# Mutations in a nanobody against an MmcQ/YjbR family protein

The target is an MmcQ/YjbR family DNA-binding protein.

Target sequence: MPDAARARAIALGLPETVERDHHGFPSYRVHQKIFATEPDPQHLNVMIAPEDIRVAVAENPDCCAERYWGKRLAAVQVDLTAVDEALLAELITDAWRRKAPRRLTEDG

Starting nanobody, numbered sequentially along the chain: QVQLVESGGGLVQPGGRLRLSCAASGFTFSPDSMQWYRQSPGTERELVAAISIDLGLIDYGDSVKGRFTISRDNAKTTVYLEMNSLKPEDTATYYCSAWSGRTEYWGRGTQVTVSS

All structures and effects described here come from comparing computed models, and none is measured.

## S to W at position 30

Problem: What does changing S to W at position 30, in CDR1, do?

Solution: The modelled interface deteriorates. The binder's S30 has no stable contact to lose, yet with the bulky W the mutant cannot be placed reliably, so contacts offer no explanation. The starting sequence remains the working design.

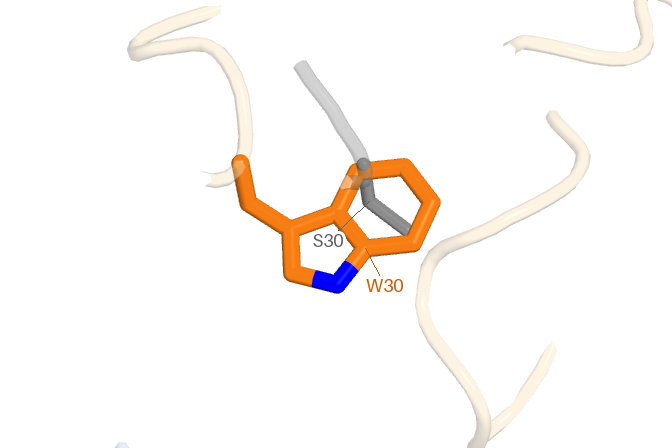
S to W at position 30, with the old side chain gray and the new one orange; target residues, blue in close-ups, are too distant to appear. Only one of the repeated predictions is pictured each time, with dashes for its possible hydrogen bonds; the description keeps to bonds found in a majority of the models.

## I to F at position 53

Problem: How does I to F at position 53, in CDR2, fare?

Solution: It is predicted to be neutral. Both side chains only graze target F25, so the aromatic ring seems to add no useful packing. The working design keeps I53.

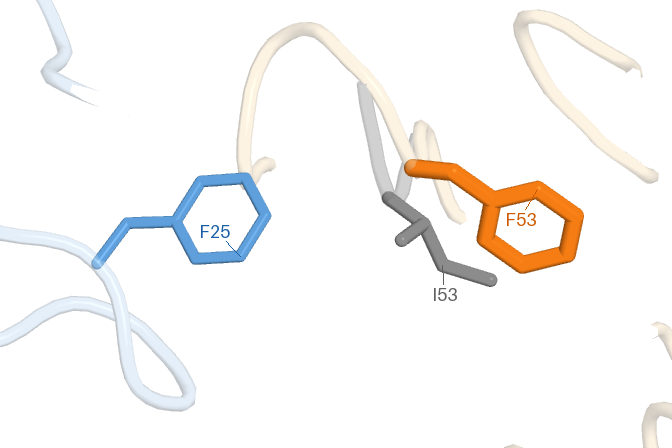
I to F at position 53, beside target F25.

## D to L at 54, L to M at 55, G to D at 56

Problem: What if CDR2 takes D to L at position 54, L to M at 55 and G to D at 56?

Solution: The predicted effect is strongly negative, and no reliable pose emerges. In the working design, D54 forms a salt bridge with target R67, while the backbones of binder residues 54, 55 and 56 hydrogen-bond to target N45, T37 and H22, respectively. Losing the charge or distorting this loop could be responsible. All three mutations are dropped.

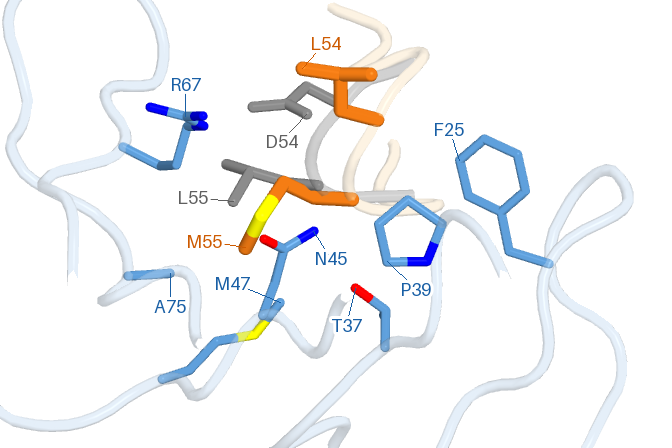
The mutations at 54 and 55, overlaid on the earlier pose near target T37, N45 and R67.

## S to W at 30, L to Y at 57, W to F at 99

Problem: What if S to W at position 30 joins L to Y at 57, in CDR2, and W to F at 99, in CDR3?

Solution: The modelled interface improves greatly, and this mutant becomes the working design. The binder's W30 now packs against target P39, a ring well suited to an aromatic partner. Y57 keeps leucine's contacts with target M47 and W69 but loses I34, and F99 lies against target G70 as the tryptophan did.

Elsewhere, the binder's P31 backbone gains a hydrogen bond to target R67, and D32 gains a salt bridge to R67 and a hydrogen bond to the target Y68 backbone. Binder L55 gives up its bond to target T37 and its packing on W69. This mutant cannot apportion the credit, but since W30 alone is unfavorable, any benefit from it apparently depends on the accompanying mutations.

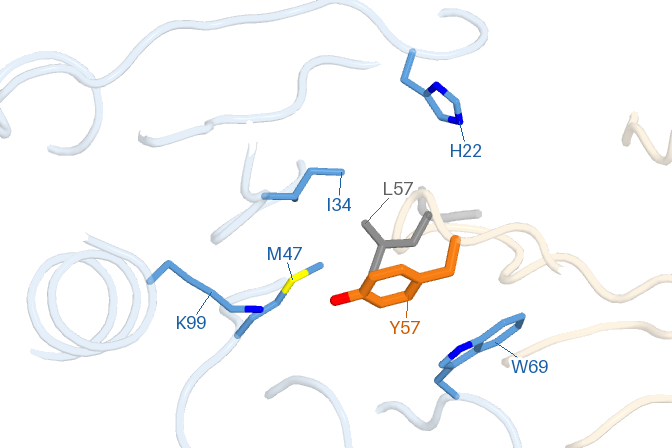
L to Y at position 57, with target I34, M47 and W69.

## A to V at position 50

Problem: What follows from A to V at position 50, in CDR2?

Solution: The mutant is predicted to bind much more weakly and is set aside. The binder's A50 rests against target W69, and with valine the pose becomes uncertain. There is probably room for a methyl group here but not for a branched side chain.

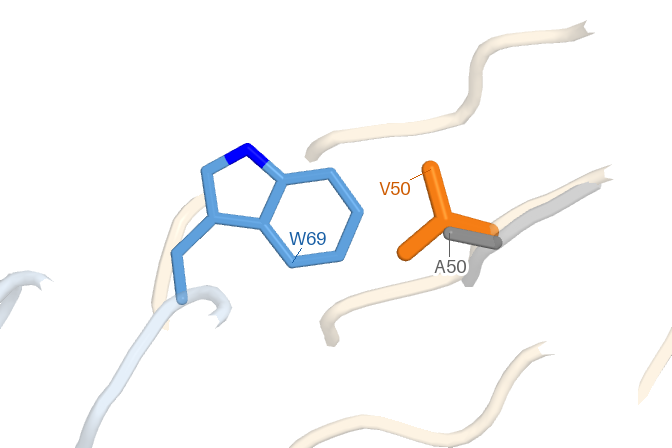
A to V at position 50, overlaid on the earlier pose beside target W69.

## Y to L at position 57

Problem: What happens on reverting Y to L at position 57?

Solution: The modelled interface deteriorates sharply, so Y57 stays. Leucine still touches target W69 but no longer M47. The binder also loses W30's packing on target P39, a hydrogen bond from D54 to target N45, and L55's packing on target A75. This isolates position 57 as a contributor to the earlier gain, and suggests that its ring helps seat both CDR1 and CDR2.

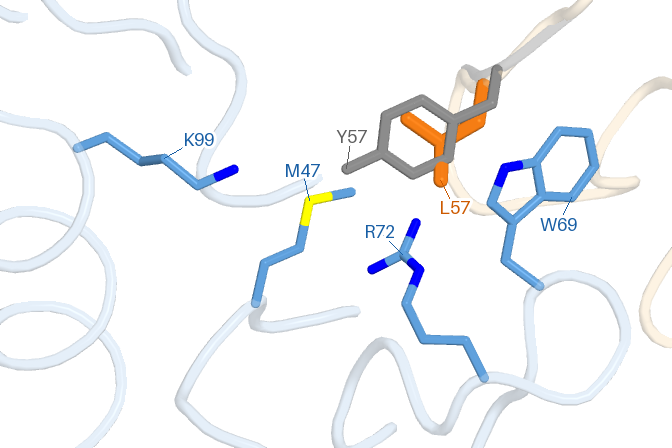
Y to L at position 57, with target M47 and W69.

## D to Y at 54, D to R at 59, G to P at 101

Problem: How do D to Y at position 54, D to R at 59 and G to P at 101 act together?

Solution: They are predicted to be highly deleterious and are discarded, with no dependable pose to inspect. The binder's D59 only brushes target W69, and G101 in CDR3 only skims target Y68 and G70. D54, however, hydrogen-bonds to target T37, N45 and Q77 and pairs with R67. Its loss is a likely cause, though the added positive charge or rigid proline could contribute.

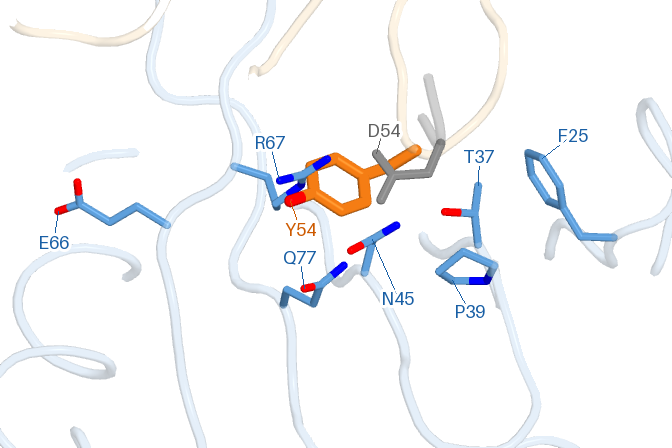
D to Y at position 54, overlaid on the earlier pose near target N45, R67 and Q77.

## D to S at position 54

Problem: What about D to S at position 54 alone?

Solution: The predicted effect is strongly negative, and D54 is retained. No trustworthy pose forms, although serine is small and polar. It lacks the charge to pair with target R67 and has less reach toward N45 and Q77, which suggests that this site needs the carboxylate.

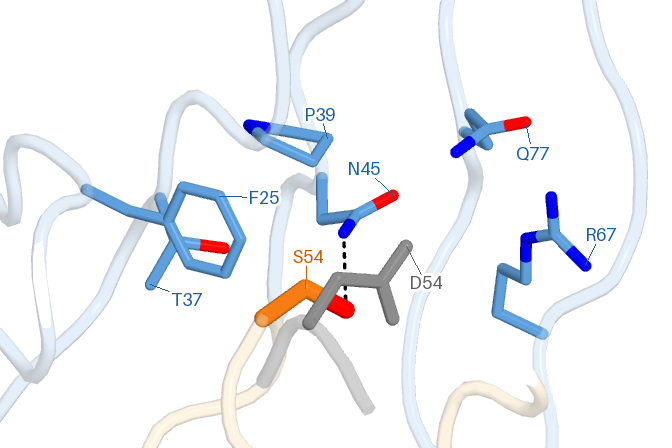
D to S at position 54, with target N45, R67 and Q77.

## S to V at position 33

Problem: How does S to V at position 33, in CDR1, affect the complex?

Solution: Much weaker binding is predicted, so serine stays. The binder's S33 sits against target W69. A hydrophobic residue might seem a good partner for that ring, but the valine mutant finds no convincing placement. As at position 50, crowding is a plausible reason.

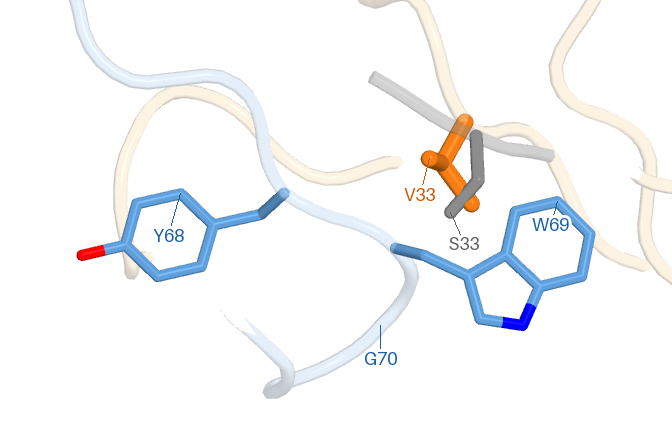
S to V at position 33, near target Y68, W69 and G70.

## G to D at position 56

Problem: What does G to D at position 56 do by itself?

Solution: It is predicted to be very deleterious and is not kept. The binder's G56 makes only glancing contact with target H22 and I34, and the mutant's pose is unreliable. Such light contacts explain little, but the loop may need glycine's backbone freedom or lack of a side chain.

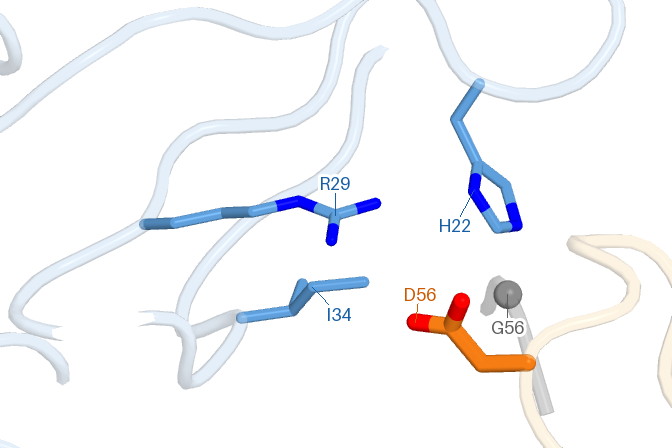
G to D at position 56, near target H22, R29 and I34.

## L to F at position 55

Problem: What is the effect of L to F at position 55?

Solution: The modelled interface deteriorates severely, and L55 remains. This binder leucine nestles among target N45, M47 and A75, whereas the mutant has no well-defined pose. Phenylalanine is also hydrophobic, so its larger, flat shape is the likelier difficulty.

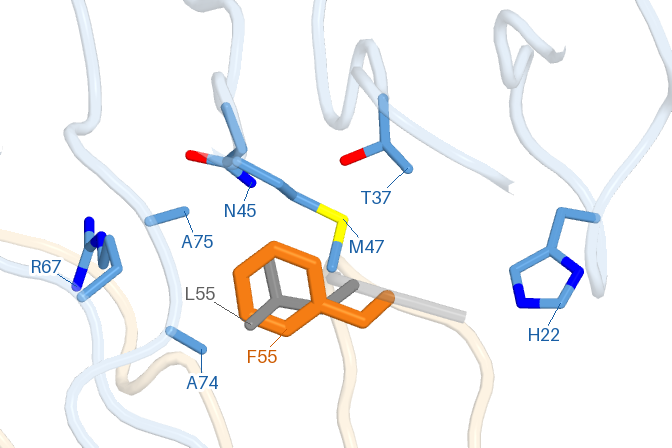
L to F at position 55, among target N45, M47 and A75.

## G to Y at position 56

Problem: How does G to Y at position 56 turn out?

Solution: The mutant is predicted to bind far more weakly, and the working design is unchanged. Glycine's light touch on target H22 and I34 again gives way to an uncertain pose. Since an acid and an aromatic both fare badly, space or backbone shape probably matters more here than charge.

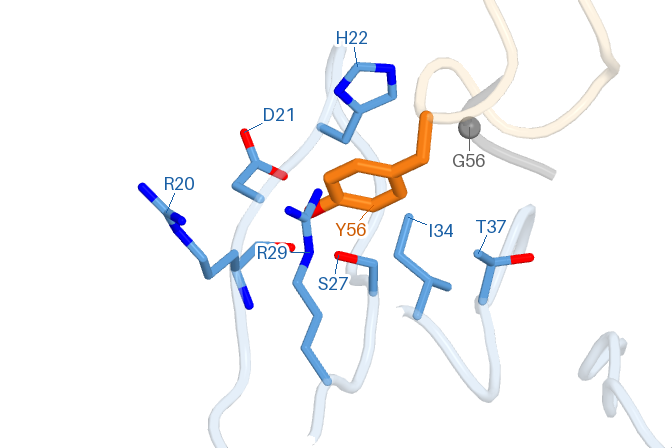
G to Y at position 56, overlaid on the earlier pose near target H22 and I34.

## Y to F at position 57

Problem: What comes of Y to F at position 57?

Solution: The mutation is predicted to be beneficial and enters the working design. The binder's F57 packs against target M47 and W69 just as tyrosine does, so those contacts do not explain the gain. Plausibly this nonpolar patch favors a ring, which leucine lacks, but has no use for a hydroxyl.

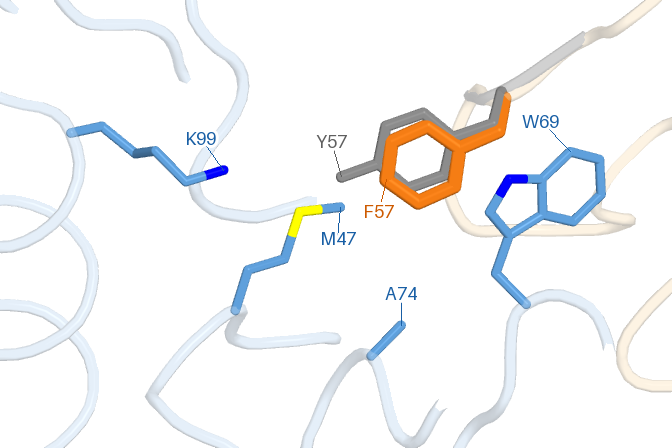
Y to F at position 57, with target M47, W69 and A74.

## D to W at position 32

Problem: What happens with D to W at position 32, in CDR1?

Solution: The predicted effect is heavily negative, so D32 stays. This binder residue forms a salt bridge with target R67 and hydrogen-bonds to the target Y68 backbone, while packing against both. Tryptophan removes the charge and adds bulk, and either could explain why no credible pose remains.

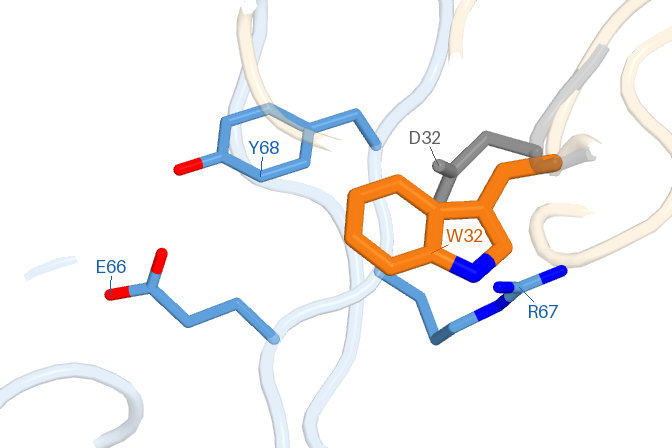
D to W at position 32, overlaid on the earlier pose near target R67 and Y68.

## F to G at 29, S to E at 52, L to F at 55

Problem: What results from F to G at position 29, S to E at 52 and L to F at 55?

Solution: The modelled interface deteriorates greatly, leaving the pose unresolved, and none is adopted. In the working design, F29 in CDR1 packs against target H43, R67 and Q77, S52 in CDR2 against target W69, and L55 against target N45, M47, R67 and A75. F55 is already unfavorable alone, so the cost of removing the ring at 29 or adding charge at 52 is unknown.

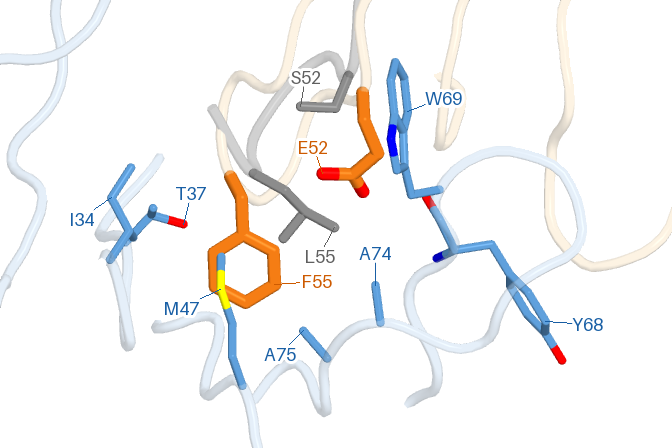
The mutations at 52 and 55, overlaid on the earlier pose near target M47, W69 and A75.

## S to L at 52, F to Y at 57, F to L at 99

Problem: How does a mutant with S to L at position 52, F to Y at 57 and F to L at 99 compare?

Solution: It is predicted to bind much more weakly and is dropped, having no reliable pose. The binder's S52 and F57 both contact target W69, while F99 covers target G70 and K71. Y57 supports a good pose in an earlier design, so crowding at 52 or losing the ring at 99 is more suspect, though neither is tested alone.

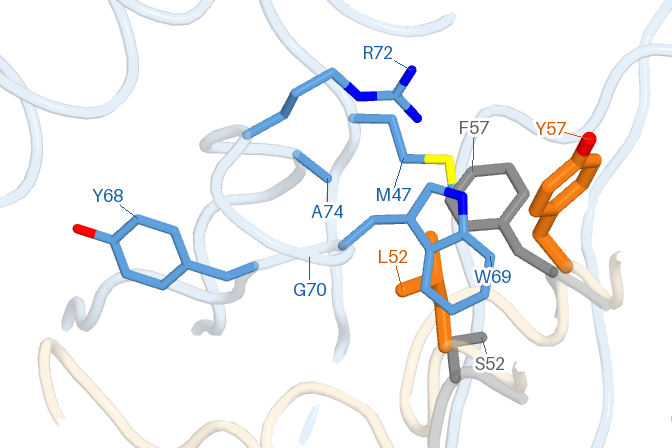
The mutations at 52 and 57, overlaid on the earlier pose near target M47 and W69.

## S to E at 52, D to Y at 54, G to N at 56

Problem: What if CDR2 takes S to E at position 52, D to Y at 54 and G to N at 56?

Solution: The combination is predicted to be highly deleterious, and the working design stands. The mutant cannot be positioned with any certainty. It enlarges the binder residue beside target W69, removes an acid paired with target R67, and replaces the glycine whose backbone now hydrogen-bonds to target H22. Any of these could be responsible.

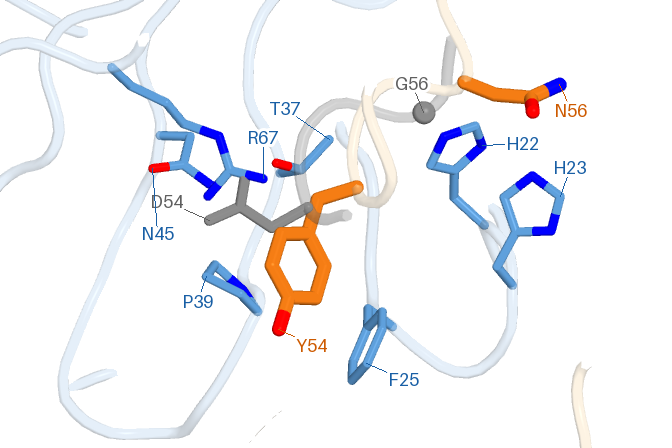
The mutations at 54 and 56, near target H22, N45 and R67.

## The resulting design

The best design carries S to W at position 30, L to F at 57 and W to F at 99. Its interface is modelled with confidence, and it is predicted to bind much more tightly than the start.

Final sequence: QVQLVESGGGLVQPGGRLRLSCAASGFTFWPDSMQWYRQSPGTERELVAAISIDLGFIDYGDSVKGRFTISRDNAKTTVYLEMNSLKPEDTATYYCSAFSGRTEYWGRGTQVTVSS

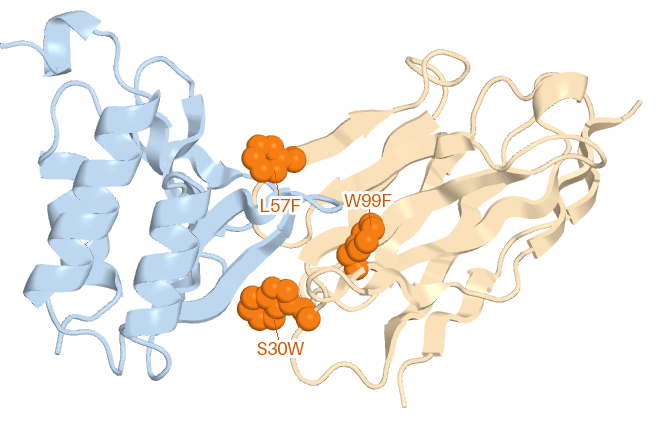
The whole final complex, with the target pale blue, the binder pale orange and the mutated side chains as orange spheres.

## What this target wants from a binder

The predictions favor acids at binder positions 32 and 54, both paired with target R67, with D54 also hydrogen-bonding to target N45 and Q77. Against target M47 and W69, they favor an aromatic ring at binder position 57, F ahead of Y. Target W69 also seems to prefer small neighbors: binder S33, A50 and, less certainly, S52. The CDR2 loop fares best with L55 and G56.

Binder W30 on target P39 and F99 on target G70 and K71 belong to the favored combination, but neither is shown to help alone. Binder F29 adds packing on target R67, while framework residues R72 and K76 hydrogen-bond to the target backbone at H23 and P39.

The models argue against removing either acid, adding bulk at binder positions 33, 50 or 55, replacing G56, or returning to leucine at 57.